Interviewer: A lone tryptophan sits on a strand in the binding site of our target, a ubiquitin-like domain-containing protein from Bacillota.

The target is: MILVDVEVPVMGKTYDVQIDETVPVKEIAGQIRDMICLQEQCGILGGQENLTLWDVQRQQCLMGEHTAKEYEITTGTRLMLV

The starting 74-residue minibinder is: GRRRERARALADRLVASFRGELERGLEEARRNPERNPAANAESYVRFLREVGAPEESVEEIRSLAREYERRLAQ

Computed backbone of the complex, before any changes:
């Protein structure tokens, strides 16, 4: 488990999110979407299956079949869900 | 360089995301008229500048937001 900062442009906010770095990015993106929808009690992100997760500093799109650990993502890494 | 190419890709993704939100906003206007996705334009501008996006992307965000609001005012 690591703690990352996730920027979410459609919400205009950044979230501190705990993630399992050994889980595929595709599942992580879905878990982040679901957590935000529950926390904000809104449907803005509902139904968006094609969200992509990016490493902001490396400006790299994370491929869904790989894990965050494979991209060397650690606690304090800045991600963007867009 | 390579950094500008990557910044362009993420910038394009940000612009596409905002455009999609505005399109969904137009489709949902009757159901949820209090929602105004165009009001989030300056947050997108902030994110674009954070990643080093070209000013053309910033201008696109602002242009999209103005067009959306003009359409709703009709």
């Amino acid at each position: 488990m690591i703690l990352v900062d996730v920027e979410v442009p459609v919400m205009g906010k950044t979230y501190d999110v705990q993630i399992d770095e050994t889980v595929p990015v595709k599942e992580i993106a879905g878990q982040i979407r679901d957590m935000i929808c529950l926390q904000e009690q809104c449907g803005i992100l509902g139904g968006q299956e094609n969200l992509t997760l990016w490493d902001v500093q490396r400006q790299q799109c994370l491929m869904g079949e790989h894990t965050a650990k494979e991209y060397e993502i650690t606690t304090g890494t800045r991600l963007m869900l867009v | 360089g390579r950094r500008r190419e990557r910044a362009r890709a993420l910038a394009d993704r940000l612009v596409a995301s905002f455009r999609g939100e505005l399109e969904r906003g137009l489709e949902e206007a009757r159901r949820n008229p209090e929602r105004n996705p165009a009001a989030n334009a300056e947050s997108y501008v902030r994110f674009l500048r954070e990643v080093g996006a070209p000013e053309e992307s910033v201008e696109e965000i602002r242009s999209l937001a103005r067009e959306y609001e003009r359409r709703l005012a009709q």

How do we judge edits to the binder?

Designer: Every structure and binding verdict is computed rather than measured. Each trial edits the working design, our best so far, and its edits carry forward only if the prediction improves.

Interviewer: In helix 1, A7 has a backbone hydrogen bond with target Q59, and S17 grazes target V82. Would A7E with S17N be preferred over the start?

Designer: Yes, it is predicted to bind better, so both edits stay. N17 rests against V82, perhaps helped by its longer reach, and binder L10 gains Q59. That comes despite lost hydrogen bonds from position 7 to Q59 and from binder R13 to target T52.

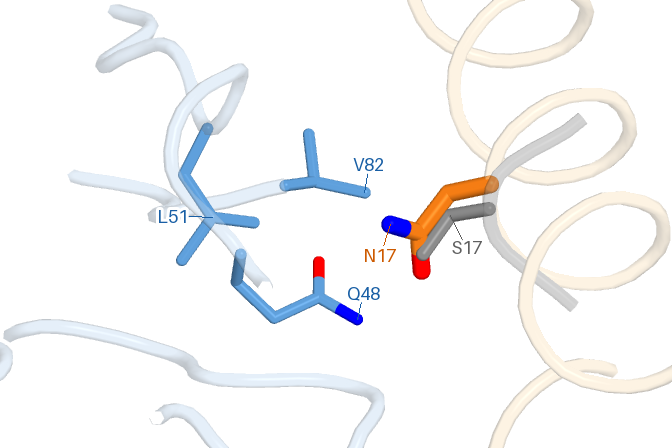
S17N is shown near target Q48, L51 and V82, with the old side chain gray, the new one orange and target residues blue. Throughout, dashed lines are the polar contacts of just the one model drawn; some don't hold up in repeat predictions, and the text doesn't count them.

Interviewer: Loop residue A39 has no steady contact, while F47 in helix 2 covers target E7, P9 and M80. Does A39L with F47I sacrifice binding strength?

Designer: Yes, predicted strength falls sharply. No reliable pose emerges, so contacts cannot explain why.

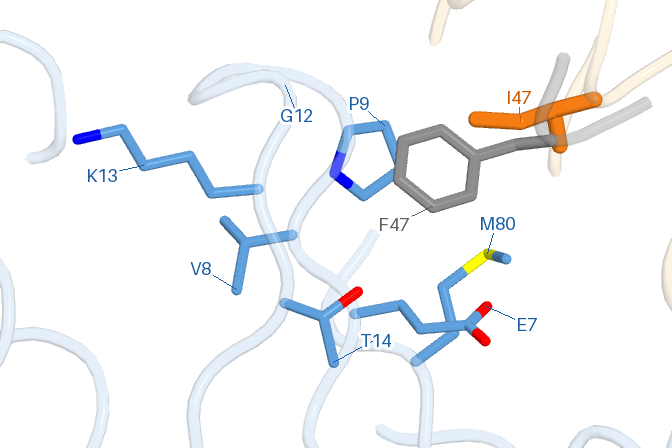
F47I is overlaid on the earlier pose near target E7, P9 and M80.

Interviewer: L22R, E34R and A39S change noncontacting positions, and F47N replaces that same ring. Stronger or weaker?

Designer: Weaker, in the prediction. N47 keeps target P9 and M80 but loses E7, and binder N40 loses its bond to P9. A small polar amide may suit this greasy patch poorly.

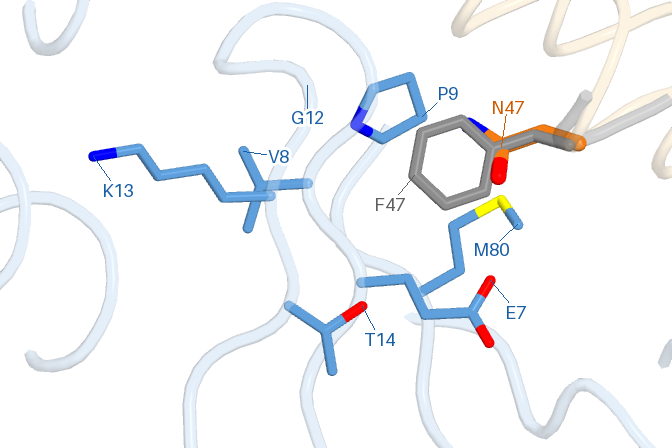
F47N appears beside target E7, P9 and M80.

Interviewer: R13 lies against target W54 and V82 and bonds to the N50 and V82 backbones. Binder Y44 covers target P9 and V10, and V51 has a backbone bond with Q59. Would R13Y, Y44I and V51T be preferred?

Designer: No, the working design is predicted to bind far better. The variant has no dependable pose. Losing arginine's hydrogen bonds could contribute.

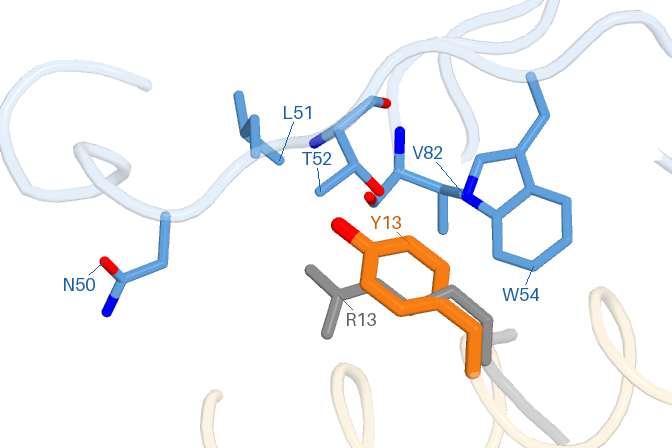
R13Y is overlaid on the earlier pose near target N50, W54 and V82.

Interviewer: Do R13V, N40W and S43Y sacrifice strength? Besides that arginine, they replace N40, which bonds to the target backbone at P9 and V10, and S43, which brushes P9 and G12.

Designer: Yes, the predicted loss is large, and the binder's placement is uncertain. Two bulky rings may fit badly so near the target backbone.

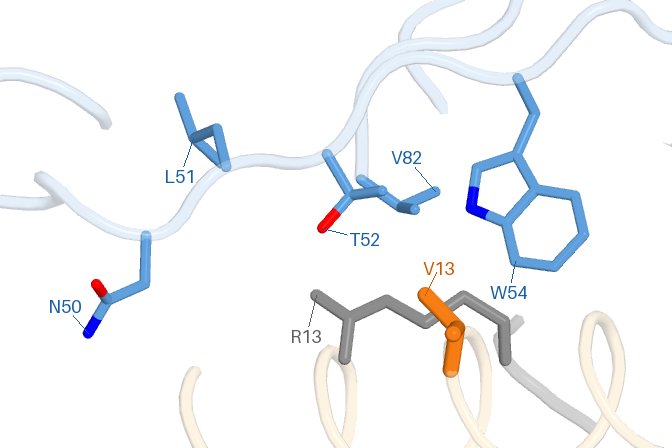
R13V appears with target N50, W54 and V82.

Interviewer: F47N returns at the target's P9 and M80 patch, with E60Q at a noncontacting helix 3 position. Stronger or weaker?

Designer: Far weaker, as modelled, with no trustworthy pose. Again I suspect polarity at 47, though it isn't isolated.

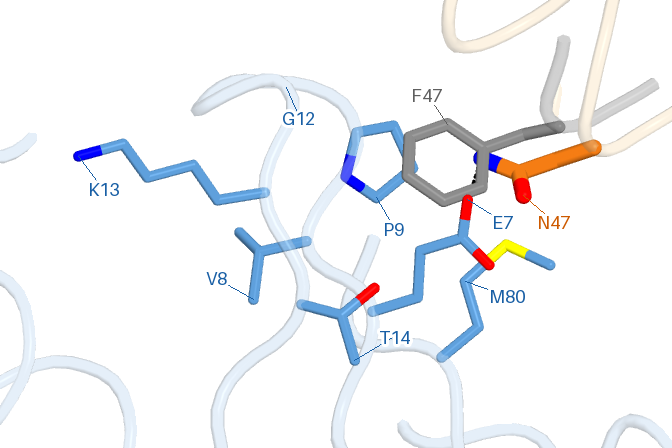
F47N is drawn with target E7, P9 and M80.

Interviewer: A9, L10 and R13 all touch target W54, L10 also meets Q59, and R46 skims target G12. Would A9F, L10F, R13W and R46Y be preferred?

Designer: No, the prediction strongly favors the working design. Without a credible pose the cause is unclear, though R13 is again missing.

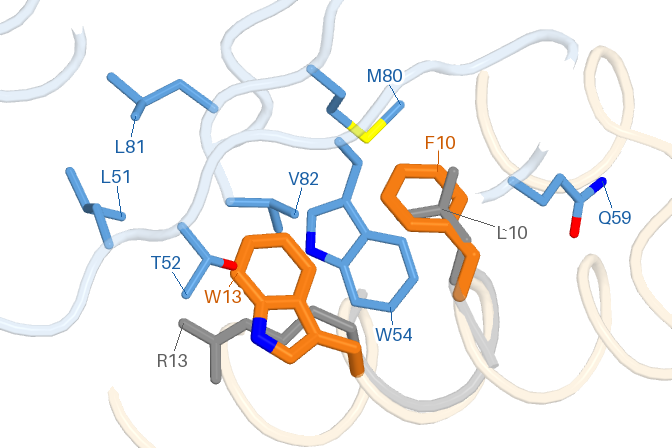
R13W and L10F are overlaid on the earlier pose near target W54, Q59 and V82.

Interviewer: Do L10F, E34D, A39L and V51I sacrifice strength? L10 touches target W54 and Q59, V51 bonds with Q59, and the two loop residues lack steady partners.

Designer: No, predicted strength improves, and all four stay. F10 spans target W54, V56, Q59 and M80, while I51 keeps the backbone bond. Binder R6, N17 and S43 gain bonds to the target backbone, although N40 loses one and A9 leaves W54. The ring plausibly fills this hydrophobic surface better than leucine, but cannot take sole credit.

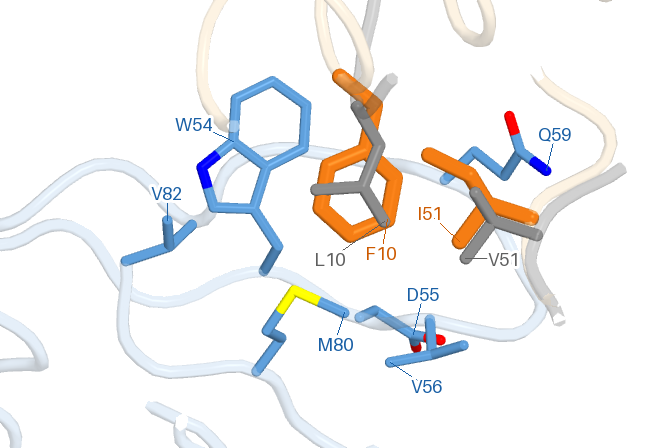
L10F and V51I appear with target W54, V56, Q59 and M80.

Interviewer: Binder E7 now touches and bonds with target Q59, E21 meets target V10, and F47 covers its patch. Do E7A, E21M and F47I make a stronger binder or a weaker one?

Designer: A stronger one, by prediction, so all three carry forward. M21 reaches target V10, I44 and L45, a nonpolar cluster that probably suits methionine better than glutamate. A7 keeps the backbone bond and I47 keeps the ring's partners, while binder L14 loosens. The working design now holds both A39L and F47I, which fared badly together earlier, so context evidently matters.

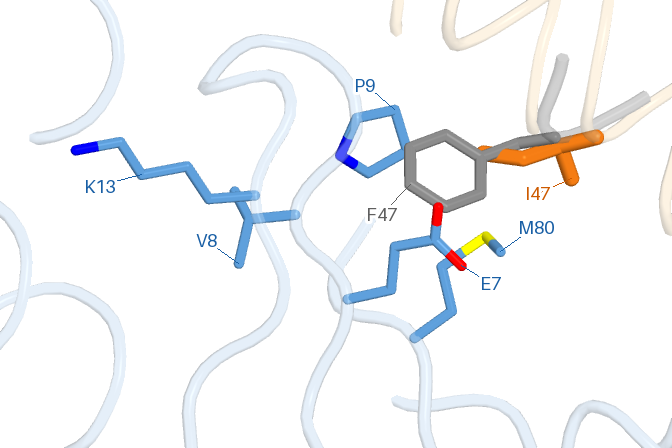
F47I is shown against target E7, P9 and M80.

Interviewer: Would F10Y, R24Y, A38H and I51A be preferred? F10 covers the W54 patch, R24 bonds to target G43 and touches I44 and Q48, A38 grazes V10, and I51 bonds with Q59.

Designer: No, expected binding is far worse. The binder shifts, Y10 loses V56 and Q59, Y24 keeps only I44, and positions 38 and 51 disengage. Losing the hold around Q59 may matter.

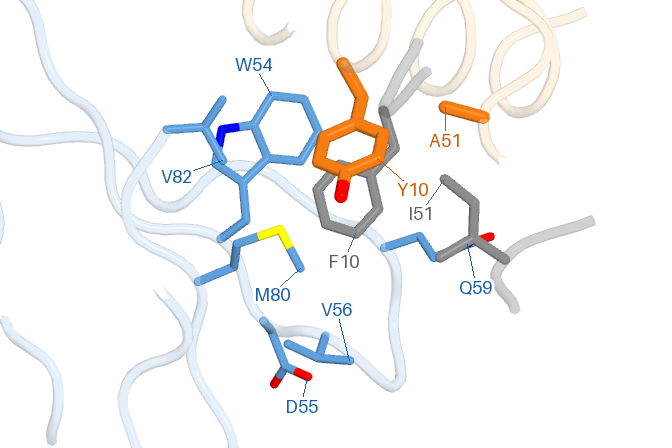
F10Y and I51A appear with target W54, V56 and Q59.

Interviewer: Do L14Q, R24N, S43I and Y44N sacrifice strength? L14 skims target P9, M80 and V82, R24 holds the G43 region, S43 meets P9, and Y44 covers P9 and bonds to V10.

Designer: Yes, heavily, in the prediction. No pose is convincing, but shortening R24 and Y44 could remove support from two target helices.

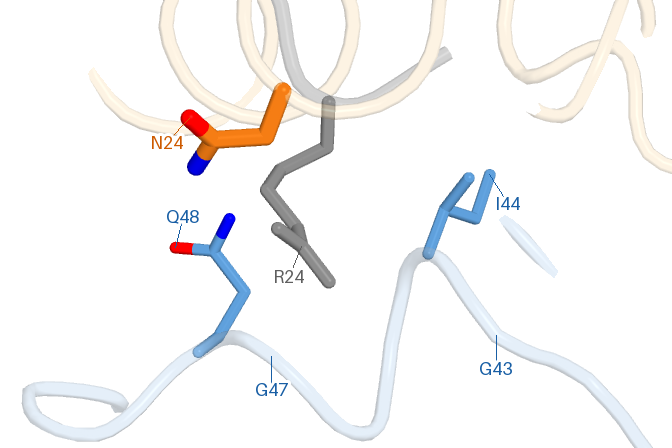
R24N is overlaid on the earlier pose near target G43, I44 and Q48.

Interviewer: F10Y and S43N change the residues on the target's W54 patch and P9, respectively. Stronger or weaker?

Designer: Much weaker, as computed. N43 bonds to P9's backbone, but Y10 touches only target W54 and C61, and A7 loses its Q59 bond. The added hydroxyl may be hard to accommodate.

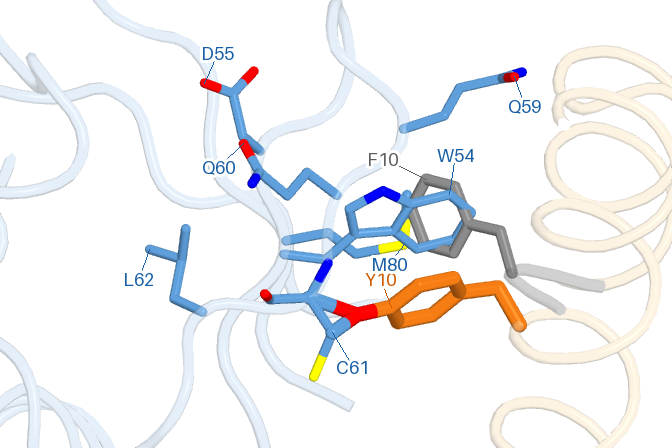
F10Y is drawn with target W54, Q59 and C61.

Interviewer: Would F10M, L14T and I51L be preferred? They replace that ring, the lightly touching leucine and a bonding partner of target Q59.

Designer: No, the working design is predicted to bind far better. In a shifted pose, M10 meets target W54 and C61, T14 meets V82, and binder L51 meets W54. The R6 and A7 backbone bonds disappear. Flexible methionine may position helix 1 less firmly than phenylalanine.

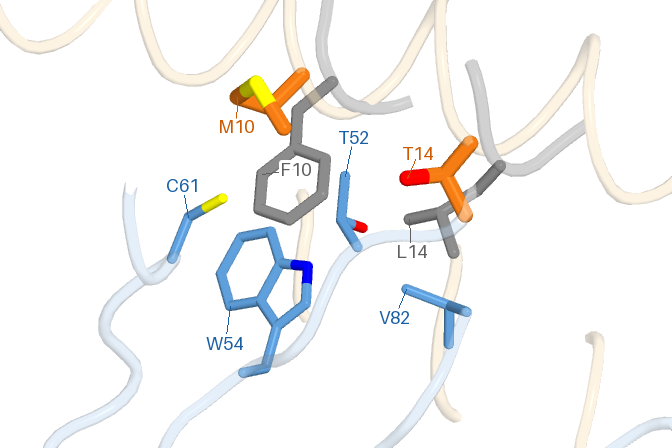
F10M and L14T appear near target W54, C61 and V82, with the old binder overlaid on the new pose.

Interviewer: G20 has no steady partner, N40 bonds to target V10 and touches G12, and I47 covers target E7, P9 and M80. Do G20A, N40D and I47T sacrifice strength?

Designer: Yes, predicted strength drops. A20 brushes target Q48, D40 only skims P9 and G12, and T47 keeps just M80. Binder R46 loses its salt bridge to target E7. Aspartate's side chain cannot donate a hydrogen bond as asparagine's does, which may contribute.

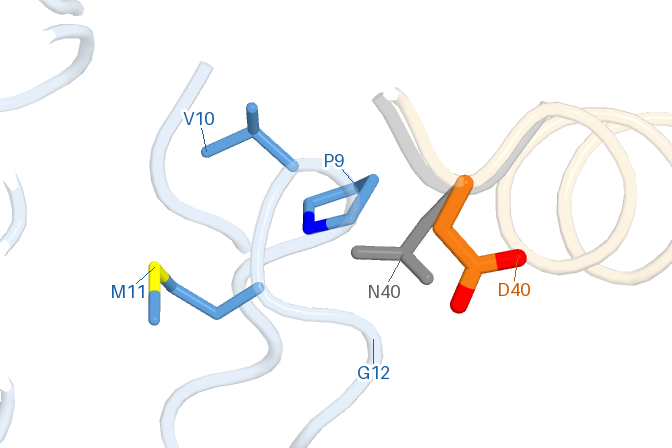
N40D appears beside target P9, V10 and G12.

Interviewer: A7 and I51 bond with target Q59, while R13 lies on W54 and bonds to T52 and V82. With A7K, R13K and I51V, stronger or weaker?

Designer: Far weaker, as modelled. The binder moves, both Q59 bonds vanish, and K13 retains only W54. Positive charge alone may not replace arginine's flat, branched tip.

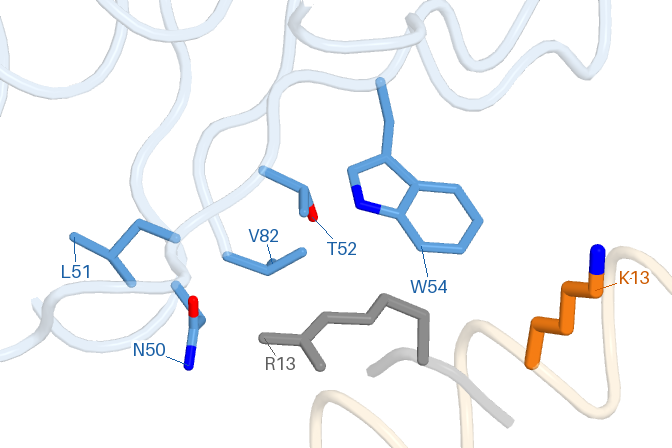
R13K is shown with target T52, W54 and V82.

Interviewer: Would F10Y, N17S and P37K be preferred? F10 covers the W54 patch, N17 bonds to target V82, and loop residue P37 touches target I44.

Designer: No, predicted binding is much poorer. Y10 loses V56 and M80, S17 touches V82 without bonding, and K37 disengages. Every Y10 variant loses V56, suggesting a poor fit, though none changes that position alone.

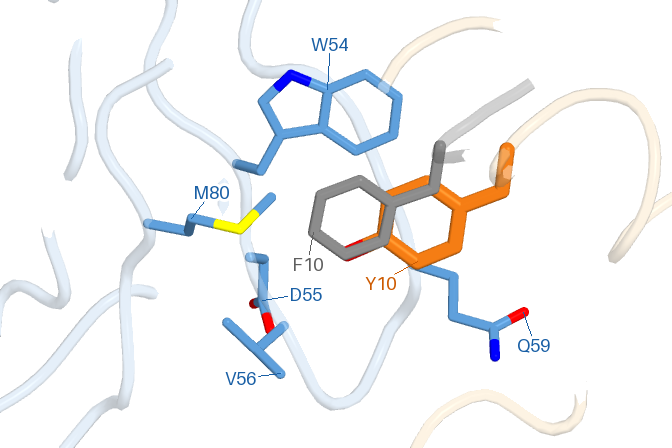
F10Y appears with target W54, V56 and M80.

Interviewer: Do A7V, R24N, L39M and Y44H sacrifice strength? A7, R24 and Y44 bond with target Q59, G43 and V10 respectively, and L39 grazes P9, V10 and I44.

Designer: Yes, the computed loss is large. N24 bonds to target I44, M39 touches it, and H44 still covers P9 and V10. However, positions 7, 40 and 44 lose their hydrogen bonds, which the new contacts apparently cannot offset.

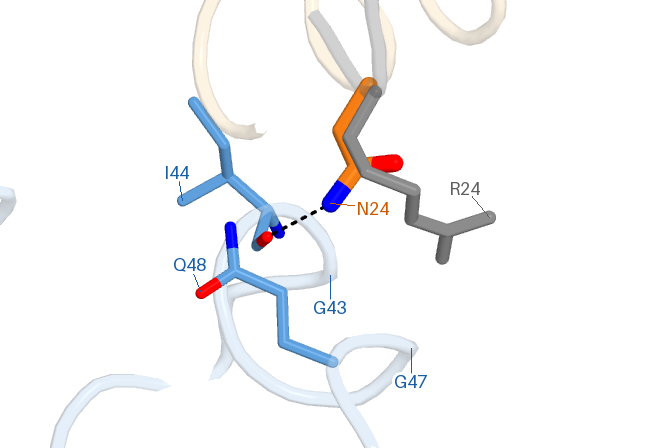
R24N is drawn near target G43, I44 and Q48.

Interviewer: G25 and L39 lightly touch target I44, and N40 bonds to V10. With G25N, L39R and N40D, stronger or weaker?

Designer: Far weaker, by prediction, with no settled pose. New charges beside nonpolar residues and the missing amide are both possible causes.

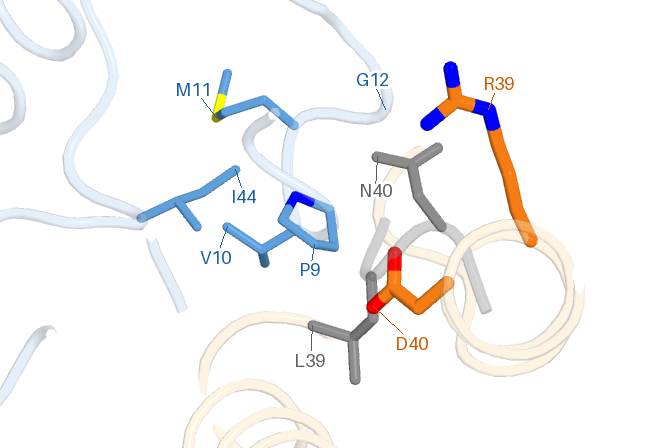
N40D and L39R appear with target P9, V10 and I44.

Interviewer: Would N17M, N40V and R46N be preferred? The asparagines bond to target V82 and V10, and R46 pairs with target E7.

Designer: No, the working design is expected to bind far better. The variant cannot be placed reliably, perhaps because three polar links go at once.

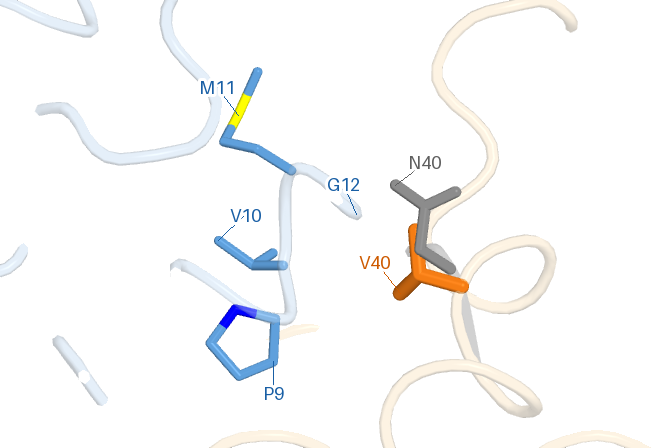
N40V is shown beside target P9, V10 and G12.

Interviewer: Which design is best overall?

Designer: The one from the ninth trial, predicted to bind far better than the start. It carries L10F, S17N, E21M, E34D, A39L, F47I and V51I, with position 7 back to alanine.

Its sequence is: GRRRERARAFADRLVANFRGMLERGLEEARRNPDRNPALNAESYVRILREIGAPEESVEEIRSLAREYERRLAQ

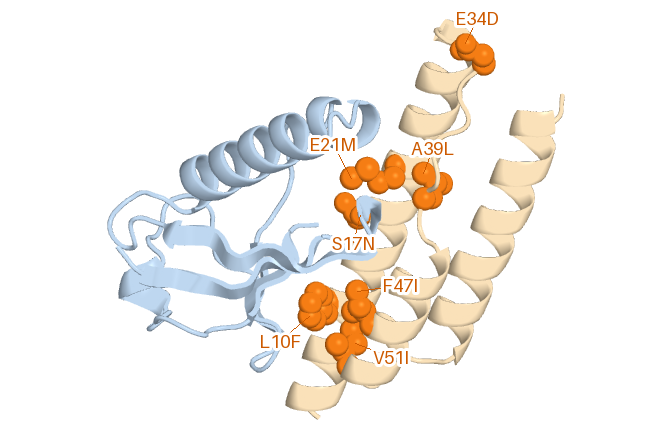
The final complex has the target pale blue, the binder pale orange and side chains differing from the start as orange spheres.

Interviewer: What does this target want from a binder?

Designer: The predictions favor nonpolar side chains on three patches: F10 on target W54, V56 and M80, M21 on target V10, I44 and L45, and Y44 and I47 around target P9.

Around these, they favor hydrogen bonds to the target backbone, from R6 to R58, R13 and N17 to V82, R24 to G43, and N40 and Y44 to V10. Binder A7 and I51 hold target Q59 through backbone bonds, while R46 and E50 pair with target E7 and R78.

Because the edits come in groups, individual preferences remain inferences. Still, the predictions argue against replacing R13, N40 or Y44, shortening R24, putting tyrosine or methionine at 10, or making position 47 polar.